Q: How can a nanobody grip a site where greasy and aromatic side chains lie among charged ones, along several helices and a loop? That is the problem posed by phosphoribosyl-ATP pyrophosphatase from Gammaproteobacteria.

The target sequence is: MNKEITFLINLEKIINERQKNPVDLSYTAQLFKAGKKRIAQKVGEEGVELAIAGATGSRDEIIDESADLLYHLLVLLADQKISLSDISKRLEGRNKKIKQNV

The starting nanobody is: EVQLVESGGGLVQPGGSLRLSCAASGRLSRIKVMGWYRQAPGKGRELVAGIFLALGTTGYADSVKGRFTISRDNAKNTLYLQMNSLRPEDTAVYYCAFSYVPYSMEDSNGGDYWGQGTLVTVSS

A model of the two together, with the target as the first chain:
């Protein structure tokens, strides 16, 4: 398994821990405390920033904004009790349908 | 390309107050979080206060909550730590740190830029 990709699973665990043990010194804990509308706003903001970075063509900007979007996506999923595994299973299921119809 | 310089440390009696300053220079436009860490003799470095610019909020370690206040002067690019009701346990070298990543400083040494530190000694 690619170690860099498996870090996303570890990051999900870190985010879940921040949710369970909220402390003032945690950006993530404060974001959960702010609630689902604020979390959804952050996902939208990072999505727009990534789209702009994609249009400008800067590689580093695209990587940074992609990382920020992924982080806030994981926060949104955790807030809604949805796991990265749930998302992967959905995507895998769609891919299996494509292979069966070929 | 960001430089941080702390000042304001010194010797103070228990119950006293100090205000630490962190003068910042360089390219600050992408900084997302600013914080104060401290390191007591023989101990690890710990985050005591932070400003989360992406949320417009602040946070404090339980050990300093209600006694320390973090603030920023936007015009002077200076971060402050007002320390009141000081205790011998607050004796440490205090460091300011800045980061590009809003969640990087959660209980870790995640700062991208660090000052040299300023010593605070609380002793009778």
């Amino acid at each position: 398994m690619n170690k860099e990709i498996t870090f996303l699973i570890n990051l999900e665990k870190i985010i879940n821990e921040r949710q369970k043990n909220p402390v003032d010194l945690s950006y993530t804990a404060q974001l959960f405390k702010a609630g689902k509308k604020r979390i959804a706003q952050k996902v939208g903001e990072e999505g727009v920033e990534l789209a702009i970075a994609g249009a400008t063509g800067s590689r580093d900007e695209i990587i940074d904004e992609s990382a920020d979007l992924l982080y806030h996506l994981l926060v949104l999923l955790a807030d809604q009790k949805i796991s990265l595994s749930d998302i992967s299973k959905r995507l895998e299921g769609r891919n299996k349908k494509i292979k069966q119809n070929v | 390309e960001v430089q941080l310089v702390e000042s304001g440390g010194g010797l103070v009696q228990p119950g006293g107050s100090l205000r630490l300053s962190c003068a910042a220079s360089g390219r600050l436009s992408r900084i997302k979080v600013m914080g104060w860490y401290r390191q007591a003799p023989g101990k690890g470095r710990e985050l005591v206060a932070g400003i989360f610019l992406a949320l417009g909020t602040t946070g404090y370690a339980d050990s300093v909550k209600g006694r320390f206040t973090i603030s920023r002067d936007n015009a002077k690019n200076t971060l402050y730590l007002q320390m009141n009701s000081l205790r011998p346990e607050d004796t440490a070298v205090y460091y300011c740190a800045f980061s590009y990543v809003p969640y990087s400083m959660e209980d870790s040494n995640g700062g991208d830029y660090w000052g040299q530190g300023t010593l605070v000694t609380v002793s009778s």

A: It needs to cover nonpolar surface while giving partners to the polar groups it buries. All structures and outcomes here are computed: a prediction, rather than an assay, decides each verdict. Numbering is sequential along each chain, with no antibody scheme.

At the start, the binder's CDR2 lies against target Leu25, Tyr27, Gln30, Leu31 and Arg38, while CDR3 reaches target Arg18, Ser26, Tyr27, Thr28 and Tyr71. Each round edits the binder and is compared with the working design, the best so far.

Q: Is predicted binding impaired by G50R+Y103K?

A: Yes, it is predicted to be impaired. In CDR2, Gly50 only grazes target Leu25, whereas arginine hydrogen-bonds to its backbone. In CDR3, Tyr103 rests against target Tyr27 and Tyr71, but lysine finds no lasting partner. Losing that aromatic packing may outweigh the new bond, though the edits aren't separated.

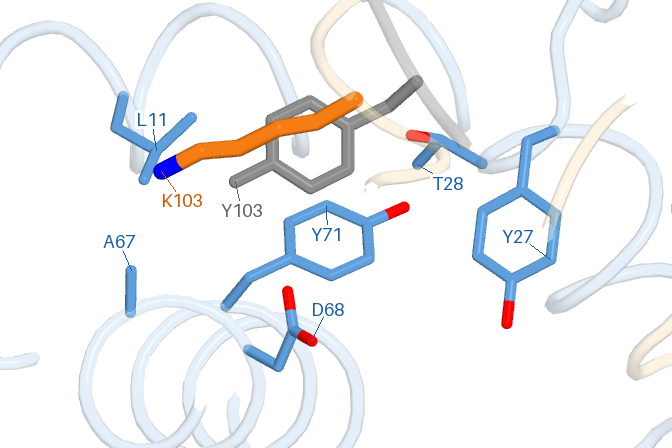
Y103K near target Tyr27, Asp68 and Tyr71, with the old side chain gray, the new one orange and target residues blue. Only one of the repeated predictions is pictured each time, with dashes for its possible hydrogen bonds; some don't hold up in repeat predictions, and the text doesn't count them.

Q: Does A54S+L55W strengthen the modelled hold on the target?

A: No, predicted binding gets weaker. Leu55 in CDR2 nestles among target Tyr27, Gln30, Leu31 and Arg38; tryptophan, perhaps too bulky, keeps only Arg38. Ala54's backbone hydrogen bond to Arg38 also goes, with serine just brushing target Lys42.

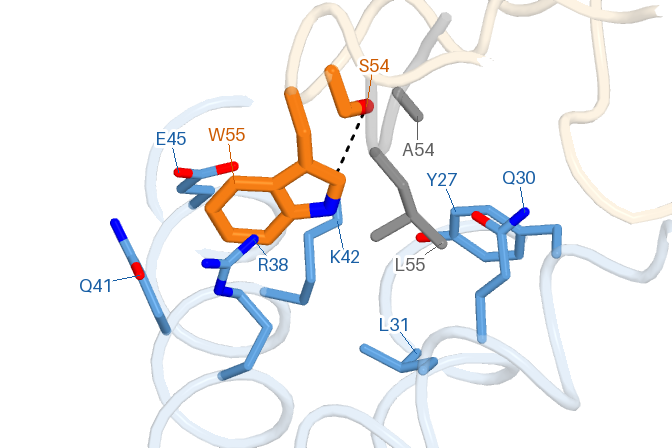
A54S+L55W beside target Tyr27, Gln30, Leu31, Arg38 and Lys42.

Q: How does E106S fare against the working design?

A: About equally, by prediction. Glu106 in CDR3 forms a salt bridge with target Arg18 and hydrogen bonds to Ser26, Thr28 and the Tyr27 and Thr28 backbone. Serine keeps just a hydrogen bond to Arg18. Possibly the glutamate's bonds do little more than repay the cost of shedding water.

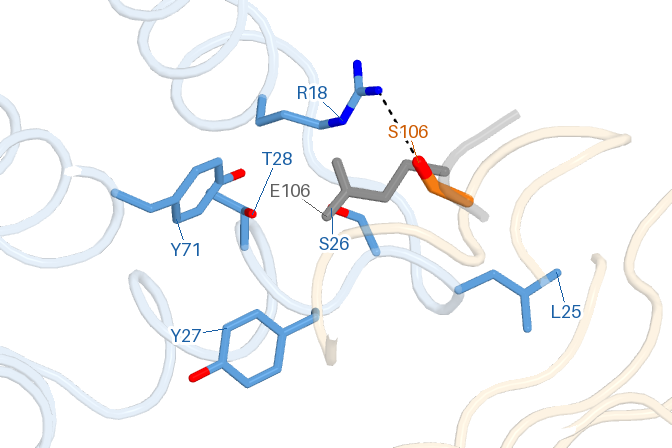
E106S near target Arg18, Ser26, Tyr27 and Thr28.

Q: Is modelled binding impaired by F52L?

A: Yes, it is expected to suffer. Phe52 in CDR2 spans target Leu25, Tyr27 and Gln30, while leucine no longer reaches Leu25. Both are hydrophobic, so the ring's breadth seems to matter.

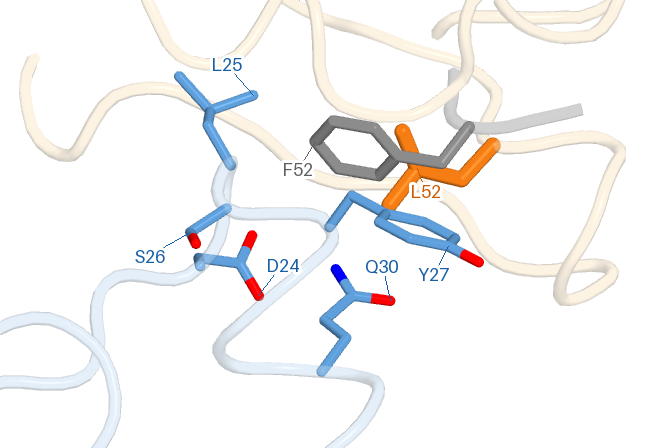
F52L beside target Leu25, Tyr27 and Gln30.

Q: Does T58S+E106S strengthen the predicted grip?

A: No, predicted binding stays roughly where it is. Thr58 in CDR2 hydrogen-bonds to target Gln30 through its backbone, which serine does equally well. Ser106 again trades the glutamate's network for a hydrogen bond to target Arg18.

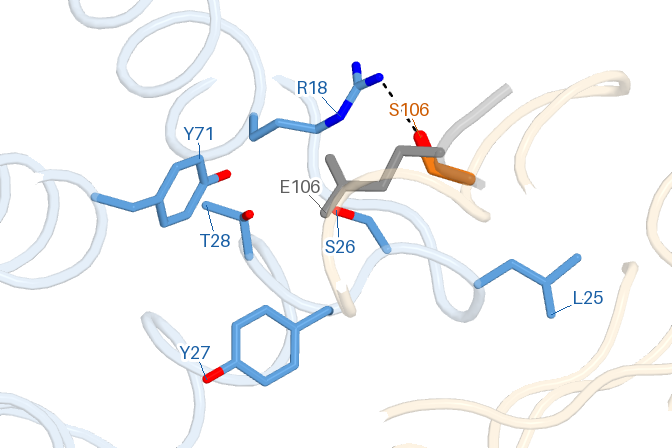
E106S with target Arg18, Ser26 and Thr28 around it.

Q: How does T58Y+E106S compare?

A: It is predicted to fare about equally. Tyr58 gives up the backbone bond and only skims target Asp24 and Gln30, while Ser106 just grazes target Arg18 and Leu25. Neither position's polar contacts appear essential here.

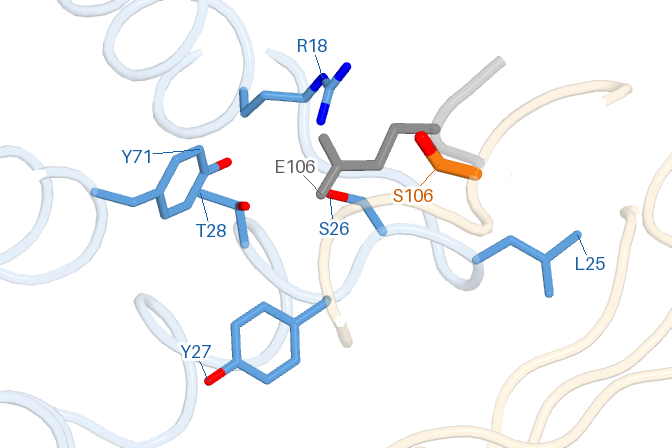
E106S near target Arg18, Leu25 and Ser26.

Q: Is predicted binding impaired by A54S+Y100N?

A: Not at all; it is predicted to be enhanced, and this becomes the working design. Ser54 keeps alanine's backbone bond to target Arg38, and position 100 in CDR3 has no lasting target contact before or after. The contacts don't explain the gain, and neither edit can claim it alone. Serine's presence here does cast suspicion on the tryptophan in A54S+L55W.

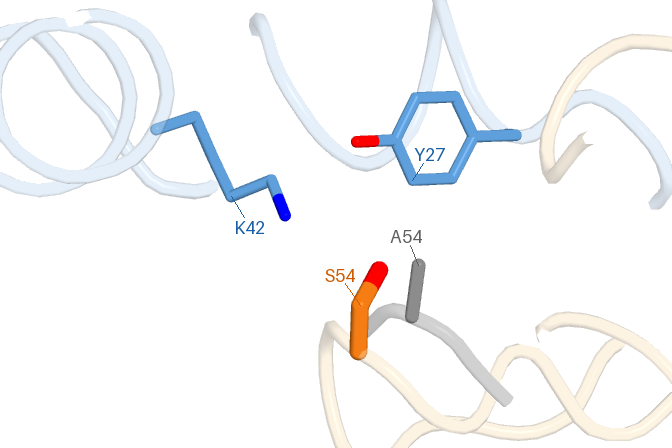
A54S near target Tyr27 and Lys42.

Q: Does M34V strengthen the modelled hold?

A: No, predicted binding hardly moves. Neither side chain at this CDR1 position engages the target. Elsewhere, binder Arg30 gains a salt bridge with target Asp64 and binder Phe52 meets target Ser26, without evident benefit.

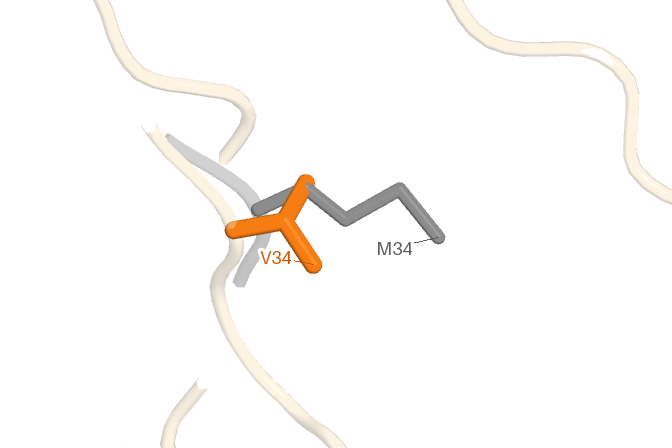
M34V, with no target residue close enough to be drawn.

Q: How does S54T+L55H fare?

A: Far worse, in the prediction. Thr54 preserves the backbone bond to target Arg38. His55 still touches target Tyr27 and Leu31 and hydrogen-bonds to Tyr27's backbone, but loses leucine's packing against Gln30 and Arg38. A polar ring probably suits this niche poorly, although threonine may contribute. Binder Arg30 again pairs with target Asp64.

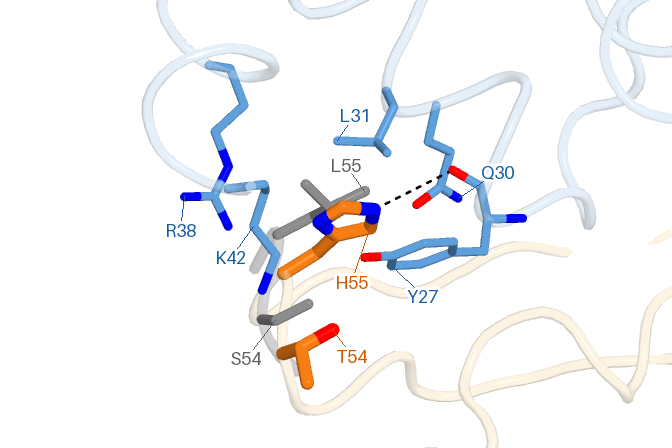
S54T+L55H among target Tyr27, Gln30, Leu31, Arg38 and Lys42.

Q: Is modelled binding impaired by S108P+G111A?

A: No, it is predicted to be preserved. Both edits would tend to stiffen CDR3, but neither position has a lasting target contact in either version. The working design stands.

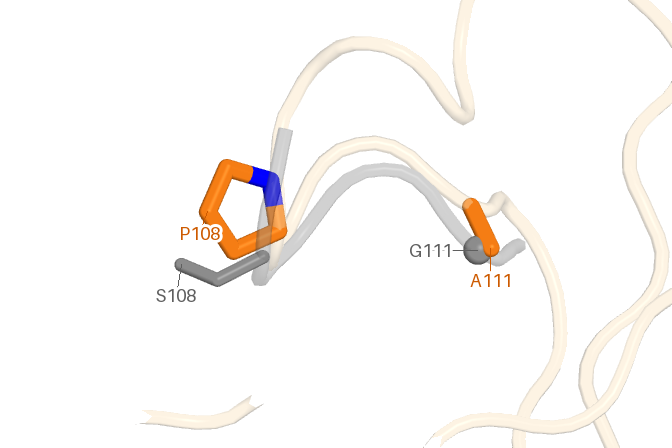
S108P+G111A, with no target residue near enough to show.

Q: Does V33A strengthen the predicted grip?

A: Yes, it strengthens predicted binding and is carried forward. Neither valine nor alanine at this CDR1 position engages the target. However, binder Phe52 gains packing against target Ser26, and binder Tyr103 against target His72, while binder Glu106 loses its hydrogen bonds to target Tyr27 and Thr28. A smaller side chain may let the neighbouring loops settle differently.

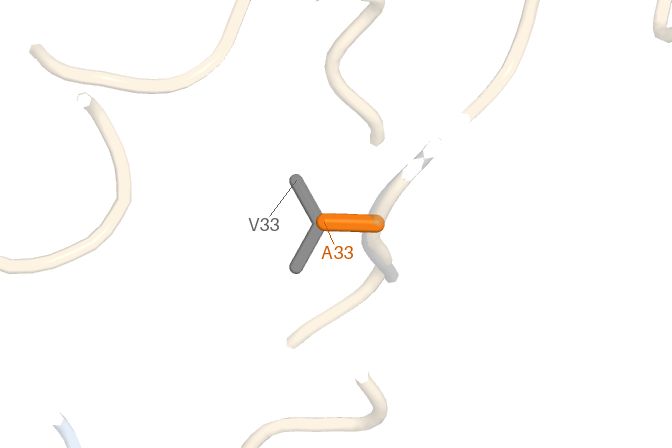
V33A, with no target residue within drawing distance.

Q: How does S104V+D107G compare?

A: It is predicted to fare better and becomes the working design. Neither CDR3 position holds the target before or after, but binder Ser54 now packs against target Lys42. Removing a charge and changing the loop's flexibility might adjust the fit; the separate contributions are unknown.

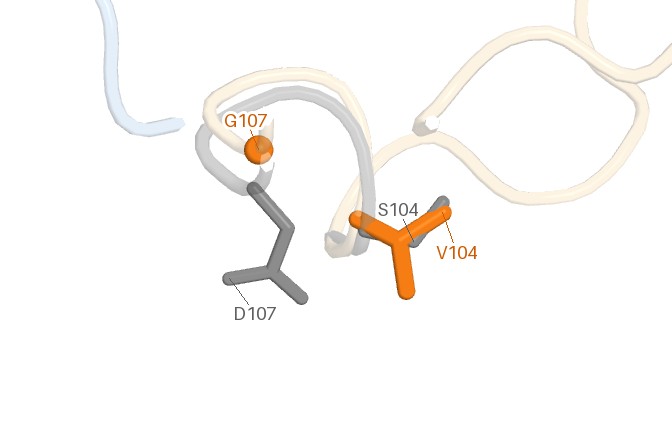
S104V+D107G, with no target residue close enough to appear.

Q: Is predicted binding impaired by G50P+Y103D?

A: Yes, the prediction is weaker. Pro50 packs against target Leu25, which glycine only grazes. Asp103 still touches target Tyr27 and Tyr71, but loses tyrosine's contact with His72 and its hydrogen bond to Asp68. Binder Ser54 also loses a hydrogen bond to target Lys42. A carboxylate near Asp68 is plausibly unfavourable, though proline could also distort the binder's strand.

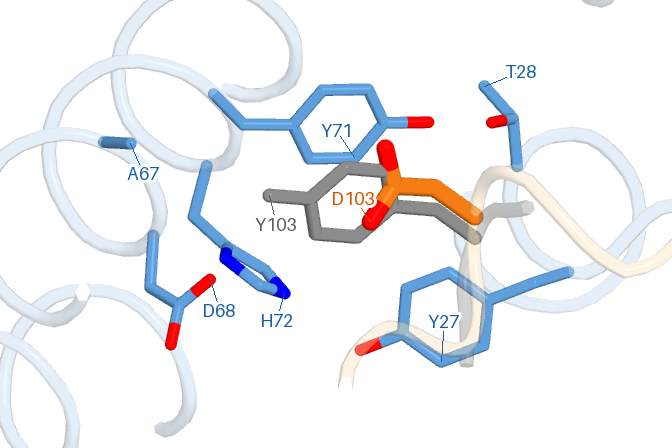
Y103D beside target Tyr27, Asp68, Tyr71 and His72.

Q: Does P102I+E106Y strengthen the modelled hold?

A: No, predicted binding gets much weaker. Ile102 in CDR3 touches target Tyr27, as proline does. Tyr106 lies against target Arg18, Val23 and Leu25, giving up the Arg18 salt bridge and Ser26 hydrogen bond. Binder Lys32 loses a salt bridge to target Glu49, and binder Phe52 and Ser54 lose packing against target Ser26 and Lys42, respectively. Since serine at 106 is tolerated earlier, tyrosine's bulk or the missing proline seems likelier to blame than the lost charge.

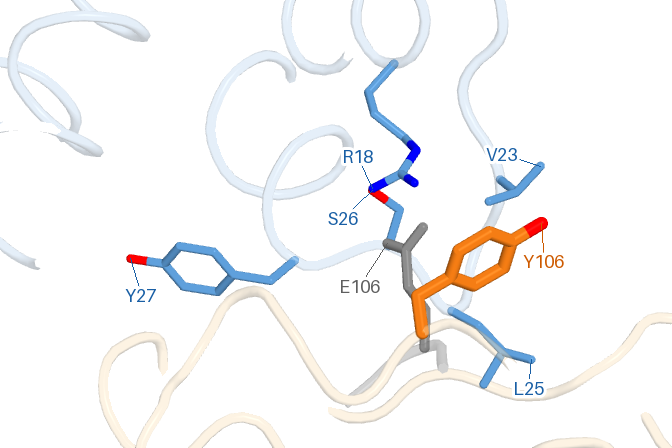
E106Y near target Arg18, Val23, Leu25 and Ser26.

Q: How does P102M fare?

A: Worse, as modelled. Methionine keeps proline's contact with target Tyr27, but binder Ser54 no longer packs against target Lys42. This isolated edit suggests that proline's rigid ring helps shape CDR3, which could also explain part of the previous round.

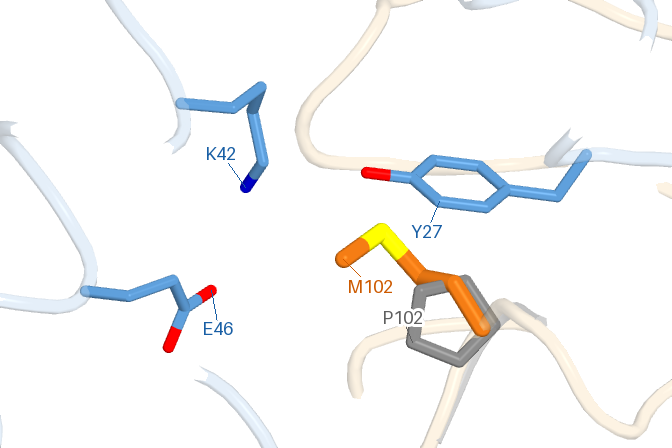
P102M near target Tyr27, Lys42 and Glu46.

Q: Is predicted binding impaired by F52L in the current working design?

A: Yes, the predicted loss is large. Phe52 now covers target Leu25, Ser26, Tyr27 and Gln30, and leucine keeps only Tyr27 and Gln30. Binder Ser54 also lets go of target Lys42, and binder Thr58 loses its backbone bond to Gln30. The ring appears to seat much of CDR2.

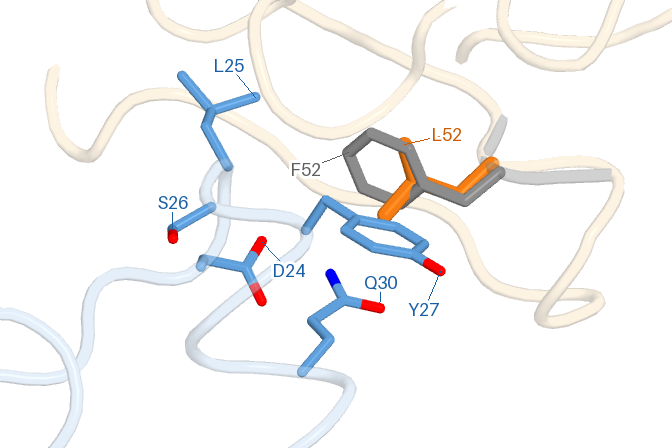
F52L against target Leu25, Ser26, Tyr27 and Gln30.

Q: Does G50L+L55V strengthen the modelled grip?

A: No, predicted binding gets far weaker. Leu50 packs against target Leu25 more fully than glycine, but binder Phe52 loses that same partner, perhaps crowded out. The shorter Val55 keeps target Tyr27 while losing Gln30, Leu31 and Arg38. Binder Tyr103 also leaves target His72. Either edit could be responsible.

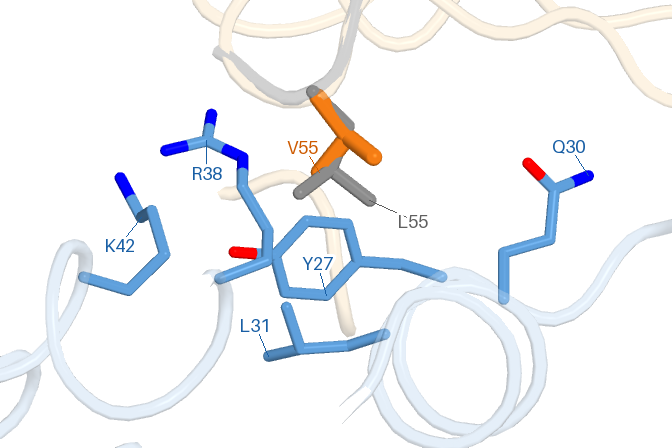
L55V near target Tyr27, Gln30, Leu31 and Arg38.

Q: How does R30T+T58L compare?

A: About equally, by prediction, so it isn't kept. In CDR1, threonine drops binder Arg30's salt bridge with target Glu61, which apparently adds little. Leu58 retains threonine's bond to target Gln30, consistent with a contact made through the backbone.

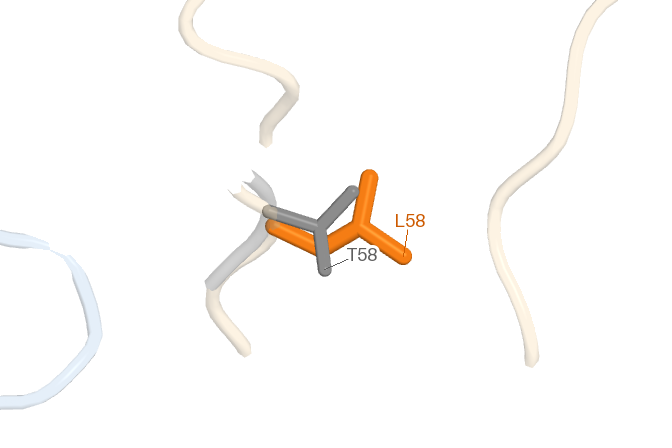
T58L, with no target residue close enough to be drawn.

Q: Is predicted binding impaired by F52P+G59R?

A: Yes, severely: the prediction finds no reliable bound arrangement, so new contacts can't be described. Proline removes the ring covering target Leu25 through Tyr27 and Gln30, while arginine adds bulk in CDR2 where Gly59 skims target Asp24, Leu25 and Gln30. Losing Phe52 is a plausible cause, given F52L, but arginine may add to it.

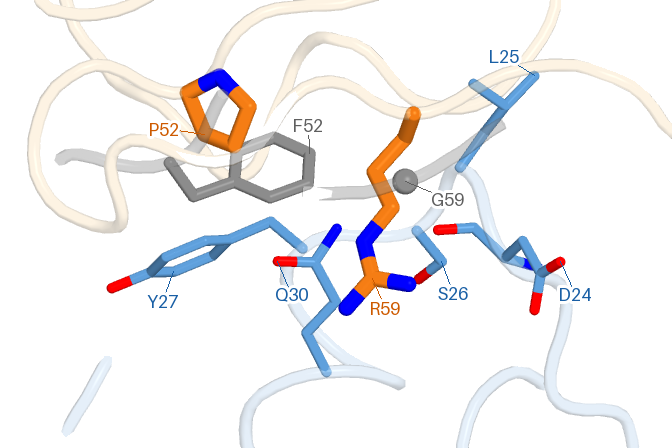
F52P+G59R beside target Asp24, Leu25, Ser26, Tyr27 and Gln30.

Q: Which design comes out best overall?

A: The one carrying V33A+A54S+Y100N+S104V+D107G. It is predicted to bind far better than the start, with a confidently modelled interface.

Its sequence is: EVQLVESGGGLVQPGGSLRLSCAASGRLSRIKAMGWYRQAPGKGRELVAGIFLSLGTTGYADSVKGRFTISRDNAKNTLYLQMNSLRPEDTAVYYCAFSNVPYVMEGSNGGDYWGQGTLVTVSS

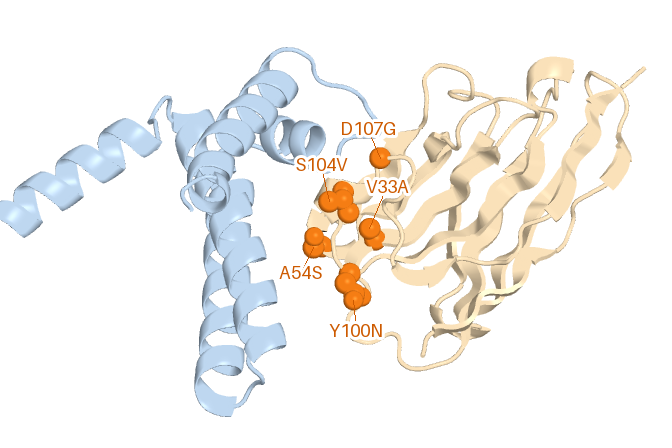
The final complex, with the target pale blue, the binder pale orange and side chains that differ from the start as orange spheres.

Q: What does this target want from a binder?

A: The predictions favor close nonpolar packing around target Tyr27. That means a broad aromatic ring at binder position 52, spanning target Leu25 to Gln30, and leucine at 55, reaching target Leu31 and Arg38. They favor proline at 102 and tyrosine at 103, whose ring meets target Tyr71 and His72 while it hydrogen-bonds to Asp68. A small serine at 54 fits beside target Arg38 and Lys42. The evidence is cleanest for 52 and 102, which are edited alone.

The other polar contacts look more negotiable. Binder Lys32 pairs with target Glu46 and Glu49 but is never varied, while the salt bridges from binder Arg30 and Glu106 appear dispensable, and position 58 accepts varied side chains.

The predictions argue against shrinking Phe52 or replacing Pro102 and, from paired edits only, against replacing Leu55, enlarging Gly50 or putting a charge at 103. They favor keeping that core while tuning residues that don't touch the target, as with alanine at 33 and the retained CDR3 edits.